The surface this nanobody covers, on a Fido domain-containing protein from an Actinomycetes bacterium, consists of an exposed, partly hydrophobic loop and nearby helices bearing charged side chains. Both the structures and the binding outcomes described here are computed, not measured.

Target sequence: MSSDPRIRYIDIEDIASLIAHLGIGPIRDVGLIESSLHRPRAVVFGMETYPDLLEKAAALLHSLARNHALFDGNKRIAWASMVLFLRLNGLRVRANTLENLEFMLECARGDLELEQITDWLREHSDPVA

Starting nanobody: QVQLQESGGGLVQAGGSLRLSCAASGRTSYIKIMAWFRQTPGKEREFVAAIHWRSGKTLYADSVKGRLTISRGNAKNTVSLQMNVLKPDDTAVYYCAAYWRADTTGRYYWGQGTQVTVSS

Co-folded model of the target and the binder:
């Protein structure tokens, strides 16, 4: 019988740790951070808005990459948060430096819709053994 | 911005069937969930059914399970509510609703409603 996955979510303490580790920030708008952290678990009409794990990761990434919550390092916090979220849930991201850079630039520019971000993650994520 | 238009309401006898439709227009690519609610005079709107747009997952109020079915319609950007074995208690104005979410703003959109009347 397959285990029932209980999703592990990023919290504000994780964001603070990532900011300190990466030497980015400071936080410009804490409300935007909280909004981004909540987005993957949003429930409306009794239904999860983003039911799939990779969709949740994409929603987190998309929000942080675009909402300008930090004075500096918005792309980096978005990437790091998404990677940490996937790792907490048994997945690792596999991409080289050029693939990562182009992908994050497209996300930050708003060139990718959520579905495209999800598809990219599907192609670049593997189970952690 | 999204506009929702319901159709298919009317008068039907108890035990009968009716199919409601809701067409969405405007910036529909950001619709995440569509739902049906109903309201009788003097009461709050009651949840009936919802469908997650991309996955097709559905949710129903206990009072309508097994009798009402929400599904995507045949036409683009439509949702339907198939209503079977109708009871007088199902008499209400039925509203289509959508949860719409772009980057930073989630919004709720509502249709104007369509009357369903179930006679004894």
């Amino acid at each position: 019988m397959s285990s029932d996955p209980r999703i592990r979510y990023i919290d504000i303490e994780d964001i603070a740790s990532l900011i300190a580790h990466l030497g980015i920030g400071p936080i410009r708008d804490v409300g935007l951070i909280e909004s981004s952290l909540h987005r993957p678990r949003a429930v409306v009409f009794g239904m999860e808005t983003y039911p799939d794990l990779l969709e949740k990761a994409a929603a987190l990434l998309h929000s942080l990459a675009r909402n300008h919550a930090l004075f500096d390092g918005n792309k980096r916090i978005a990437w790091a948060s998404m990677v940490l979220f996937l790792r907490l849930n048994g997945l690792r991201v596999r991409a080289n430096t050029l693939e990562n850079l182009e992908f994050m630039l497209e996300c930050a520019r708003g060139d990718l819709e959520l579905e495209q971000i999800t598809d990219w993650l599907r192609e670049h994520s593997d189970p952690v053994a | 911005q999204v506009q929702l238009q319901e159709s298919g309401g009317g008068l039907v006898q108890a035990g009968g069937s009716l199919r409601l439709s809701c067409a969405a227009s405007g910036r529909t690519s950001y619709i995440k969930i569509m739902a049906w609610f109903r309201q009788t005079p003097g009461k709050e709107r009651e949840f009936v059914a919802a469908i997650h747009w991309r996955s097709g997952k559905t949710l129903y109020a206990d009072s309508v399970k097994g009798r009402l079915t929400i599904s995507r319609g045949n036409a683009k950007n439509t949702v339907s509510l198939q209503m079977n074995v109708l009871k007088p208690d199902d008499t209400a104005v039925y509203y289509c609703a959508a949860y719409w979410r772009a980057d930073t703003t989630g919004r709720y959109y509502w249709g104007q409603g369509t009357q369903v009347t179930v006679s004894s």

Numbering is sequential along each chain rather than by an antibody scheme. Every mutation is in the nanobody, and each design is compared with the template, the best design so far.

Problem: Nanobody H52 packs on target M47, T49 and P51 and hydrogen-bonds to the T49 backbone. Y99 rests on target V44, and R101 on the like-charged target R39. What does H52N/Y99A/R101H do?

Solution: It is predicted to impair binding severely, and no reliable pose emerges. Removing the aromatic ring at 99 may be costly, but the mutations cannot be judged separately.

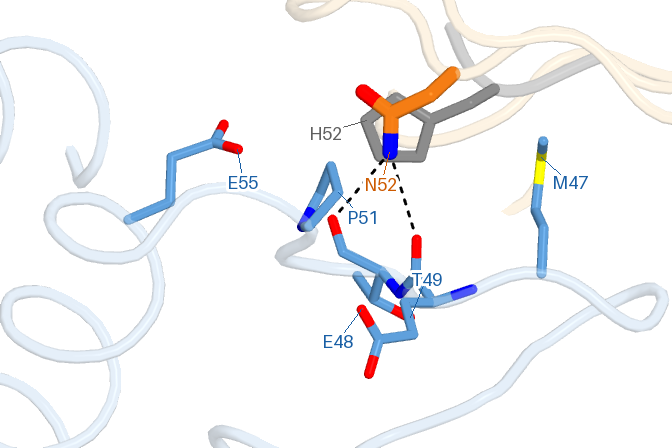
H52N near target M47, T49 and P51, with the old side chain gray, the new one orange and target residues blue. Each close-up shows one of several predicted models, with close polar atoms joined by dashes; the text counts only contacts that most of the models share.

Problem: Nanobody R54 forms salt bridges with target E55 and E115. What happens when R54E reverses its charge?

Solution: Predicted binding is essentially unchanged, and the template stays. E54 faces like charges, but nanobody K32 gains a salt bridge to target E55, which may compensate.

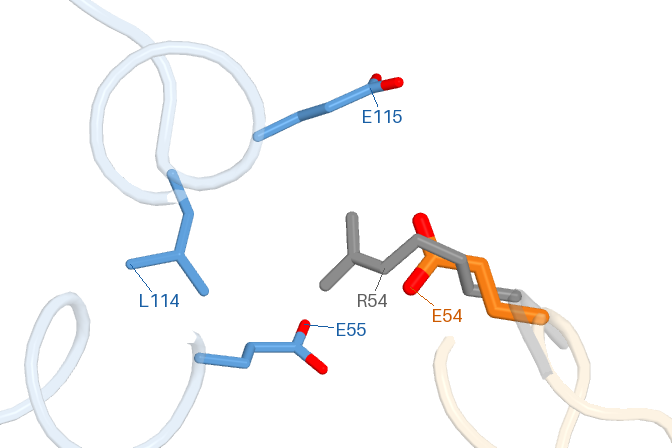
R54E beside target E55, L114 and E115.

Problem: Nanobody A98 grazes target F45, while Y99 lies against target V44. How does A98N/Y99L fare?

Solution: This design is a far poorer predicted binder, with no dependable pose. Leucine may be unable to replace a broad ring, or polar asparagine may fit badly beside F45.

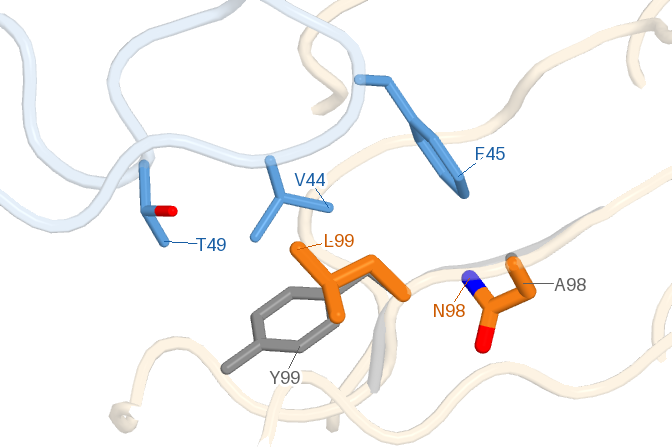
A98N/Y99L, laid onto the template's pose, near target V44, F45 and T49.

Problem: Nanobody H52 offers the target loop both packing and a hydrogen bond. What follows from H52L alone?

Solution: The predicted effect is negative. Leucine still packs on target T49 and P51, but loses M47 and the bond to the T49 backbone. This position probably needs a side chain that can hydrogen-bond.

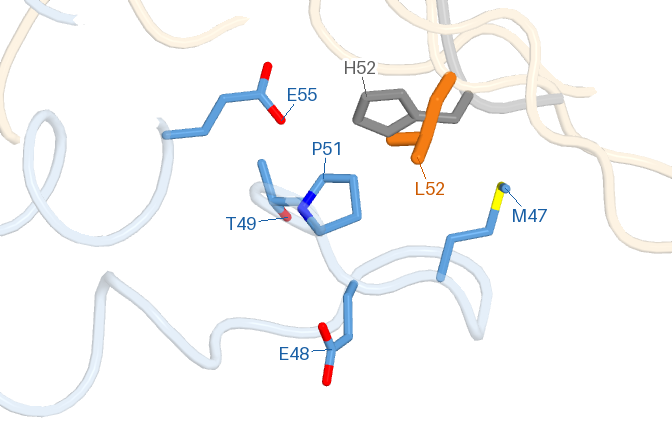
H52L among target M47, T49 and P51.

Problem: Nanobody A35 sits against target F45, R54 pairs with target E55 and E115, and D103 pairs with target R66. What about A35W/R54K/D103W?

Solution: The combination is predicted to diminish binding greatly, and the model settles on no trustworthy pose. Lysine keeps the positive charge, so crowding by either tryptophan seems the likelier cause.

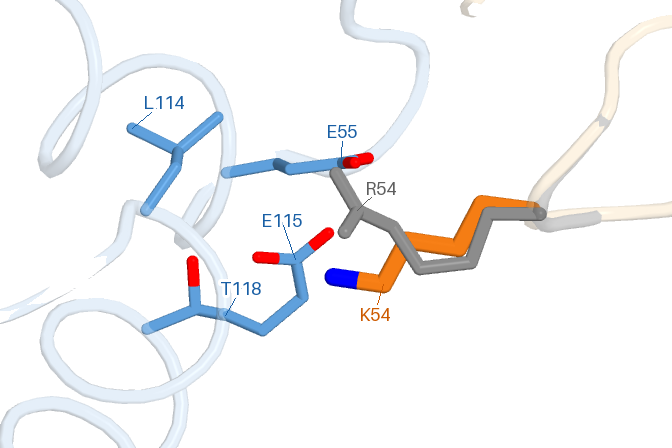
R54K, laid onto the template's pose, near target E55, L114 and E115.

Problem: Nanobody I33 touches target V44, F45 and M47, and A35 also meets F45. How does I33Y/A35V compare?

Solution: The predicted effect is strongly negative, and the pose is uncertain. Both side chains grow, perhaps taking up room that the target's hydrophobic loop needs.

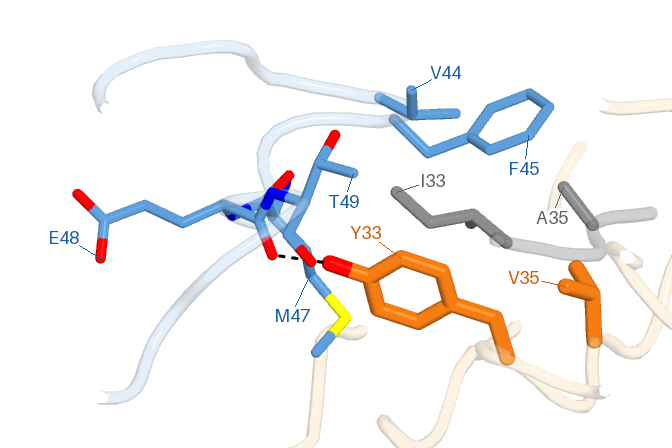
I33Y/A35V beside target V44, F45 and M47.

Problem: Nanobody K32 packs on target T49, R101 lies against target R39, and A102 only brushes R39. What comes of K32D/R101H/A102P?

Solution: It is predicted to improve binding and becomes the template. D32 keeps T49 and adds packing and a hydrogen bond to target Y50, H101 hydrogen-bonds to R39, and P102 lightly contacts target H62. Nanobody S29 and T104 also reach target E113 and N67, respectively. Less positive charge near R39 plausibly helps, though this design cannot apportion credit.

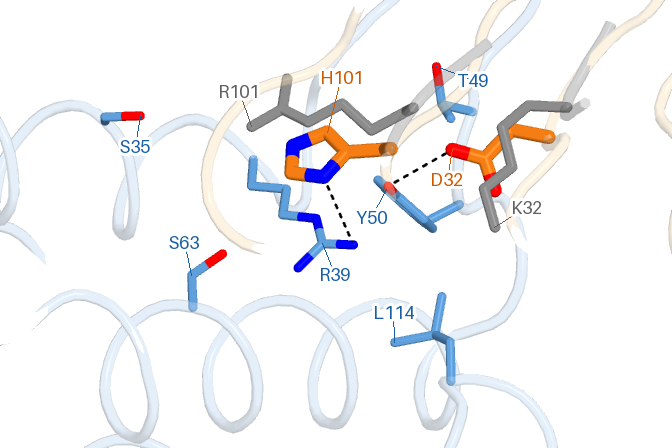
K32D/R101H with target R39, T49 and Y50.

Problem: Nanobody H52 still lies on the target loop, bonded to the T49 backbone, and Y108 packs on target V44 and F45. What does H52N/Y108T do?

Solution: This is a better predicted binder, and both mutations carry forward. N52 hydrogen-bonds to the backbone of target E48 and T49, while T108 retains F45. A small amide may suit this exposed backbone, although threonine could share the credit. H52N also appeared in the first design, so that poor prediction probably arose from its partners or their combination.

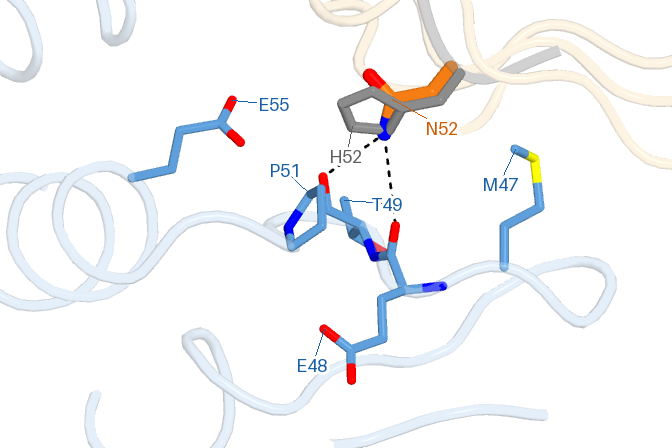
H52N beside target M47, E48 and T49.

Problem: Nanobody D103 packs on target R66 and forms a salt bridge with it. What is the effect of D103G, which removes the side chain?

Solution: The mutation is predicted to boost binding and joins the template. The G103 backbone hydrogen-bonds to target S63, and nanobody P102 switches its backbone hydrogen bond from target H62 to R66. Nanobody Y30 now packs on target H62, and R54 on target L114. Glycine probably lets CDR3 settle against the helix, outweighing the lost salt bridge.

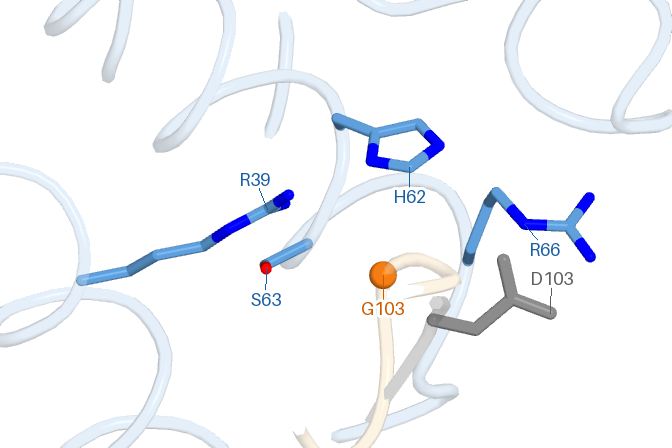
D103G near target H62, S63 and R66.

Problem: Nanobody R54 now packs on target E55, L114 and E115, with a salt bridge to E55, and T104 packs on target N67. How does R54S/T104I fare?

Solution: It is a poorer predicted binder, despite new contacts elsewhere, including a salt bridge from nanobody D32 to target R39. S54 keeps only a hydrogen bond to E55, and I104 still meets N67. Lost reach at 54 may matter, though glutamate was tolerated there earlier, or isoleucine may suit the polar N67 less well.

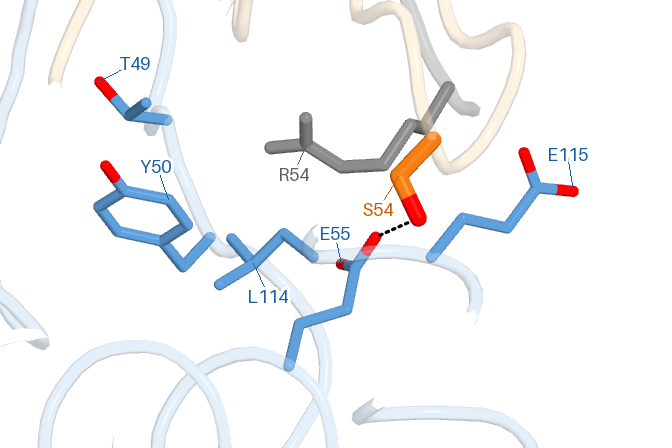
R54S near target E55, L114 and E115.

Problem: Nanobody Y30 rests on target H62, A50 on target M47, and the G103 backbone bonds to target S63. What results from Y30Q/A50V/G103L?

Solution: The design is predicted to impair binding. Q30 leaves H62 and only skims target E113 and L114, while V50 adds contact with target F45. L103 packs on target R66, but the backbone bonds from nanobody 102 and 103 to R66 and S63 disappear. A side chain at 103 may push CDR3 off the helix, though the other mutations could contribute.

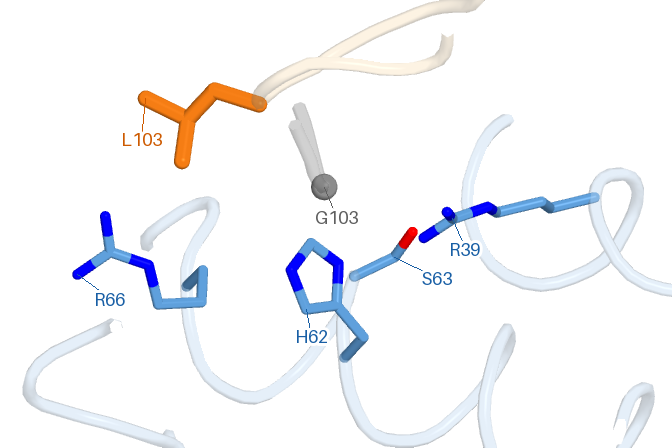
G103L beside target H62, S63 and R66.

Problem: Nanobody A35 contacts target F45, and T104 contacts target N67. What happens with A35L/T104P?

Solution: The predicted effect is negative. L35 still touches F45, and P104 meets target R66 and N67, but nanobody I33 and T108 both lose F45. Leucine may displace that ring from its other partners. This fits the earlier enlargements at 35, although none was tested alone.

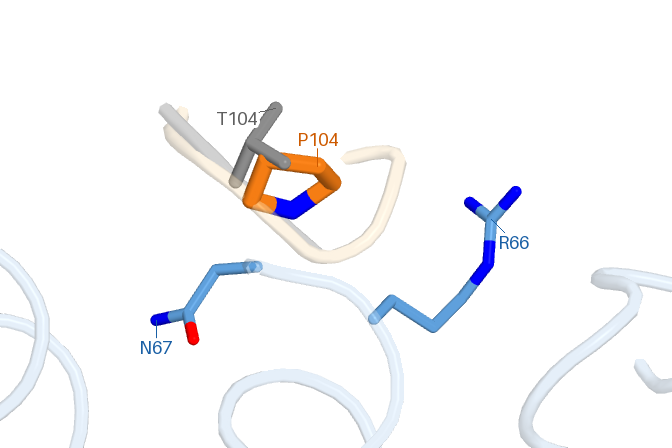
T104P next to target R66 and N67.

Problem: Nanobody R27 has no lasting target contact, the P102 backbone bonds to target R66, and T104 packs on target N67. What about R27S/P102V/T104Y?

Solution: These mutations are predicted to diminish binding sharply. Neither S27 nor V102 holds a steady contact, while Y104 spreads over target S63, R66 and N67. Nanobody Y30 loses target H62, and D32 loses target Y50. Losing proline's rigidity or adding tyrosine's bulk may shift CDR3 and disturb CDR1 as well.

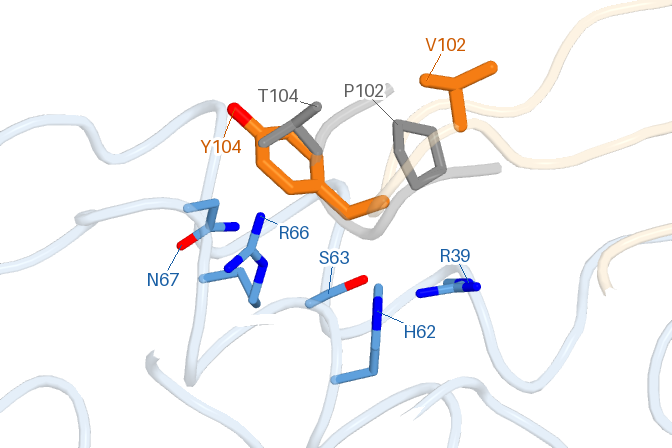
P102V/T104Y near target S63, R66 and N67.

Problem: Nanobody H101 packs on target R39. What does H101R, restoring the starting residue, do?

Solution: It gives a much poorer predicted binder. R101 still packs on R39 but brings like charges together, and nanobody S29, Y30 and R54 lose their packing on target E113, H62 and L114, respectively. Repulsion probably shifts the pose. This single mutation supports a real contribution from histidine to the earlier predicted gain.

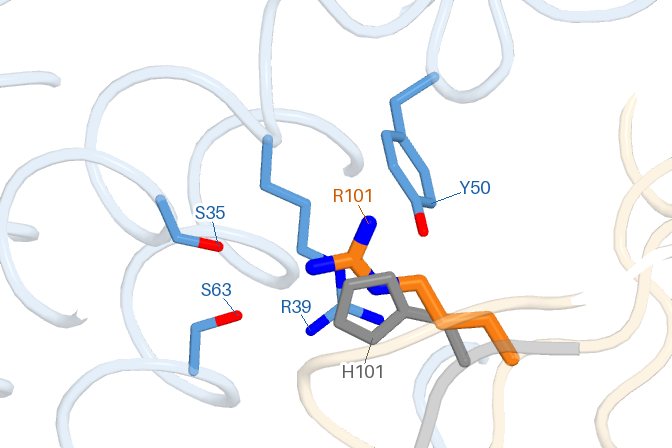
H101R beside target S35, R39 and S63.

Problem: Nanobody T58 makes only glancing contact with target M47. How does T58I compare?

Solution: Predicted binding is about the same, so the template stays. I58 remains marginal to M47, probably leaving its extra hydrophobic surface little to do. Contacts shift elsewhere, including loss of nanobody Y30 from target H62, without a clear net effect.

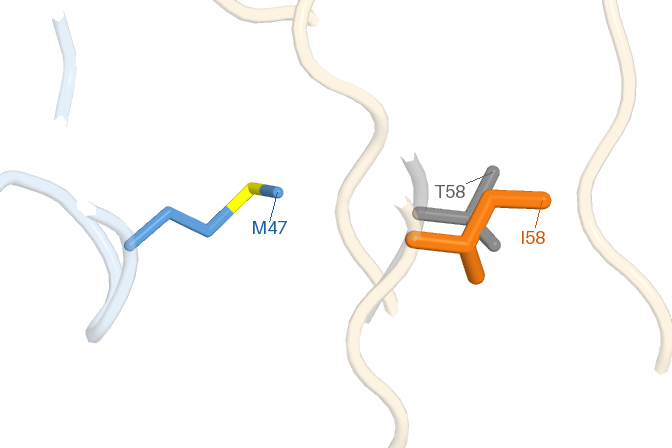
T58I near target M47.

The best design overall carries K32D/H52N/R101H/A102P/D103G/Y108T. It is a far better predicted binder than the starting nanobody, and its interface is modelled with confidence.

Final nanobody: QVQLQESGGGLVQAGGSLRLSCAASGRTSYIDIMAWFRQTPGKEREFVAAINWRSGKTLYADSVKGRLTISRGNAKNTVSLQMNVLKPDDTAVYYCAAYWHPGTTGRTYWGQGTQVTVSS

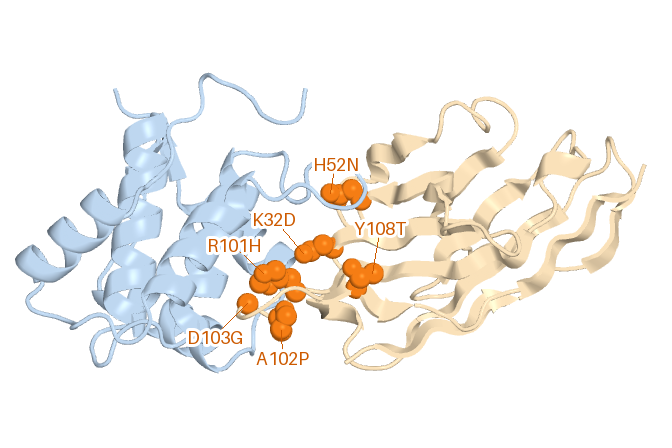
The whole final complex, with the target pale blue, the nanobody pale orange and the side chains that differ from the start as orange spheres.

What does this target want from a binder? The predictions favor a roomy hydrophobic cradle for target V44, F45 and M47, built from nanobody I33, A35, F37, A50, L59, Y99 and T108. Position 35 appears best kept small and 99 aromatic, though both were changed only in combinations. Along the rest of that loop, they favor hydrogen-bonding side chains, with nanobody N52 meeting the target T49 backbone and D32 meeting target Y50.

Against the helices, the predictions favor histidine at nanobody 101 beside target R39, followed by proline and glycine, whose backbones bond to target R66 and S63, and a modest threonine at 104 on target N67. Nanobody R54 covers target E55, L114 and E115, though its charge seems negotiable. The features to avoid are arginine facing R39, a purely hydrophobic residue at 52, and probably extra bulk around F45 or at nanobody positions 103 and 104.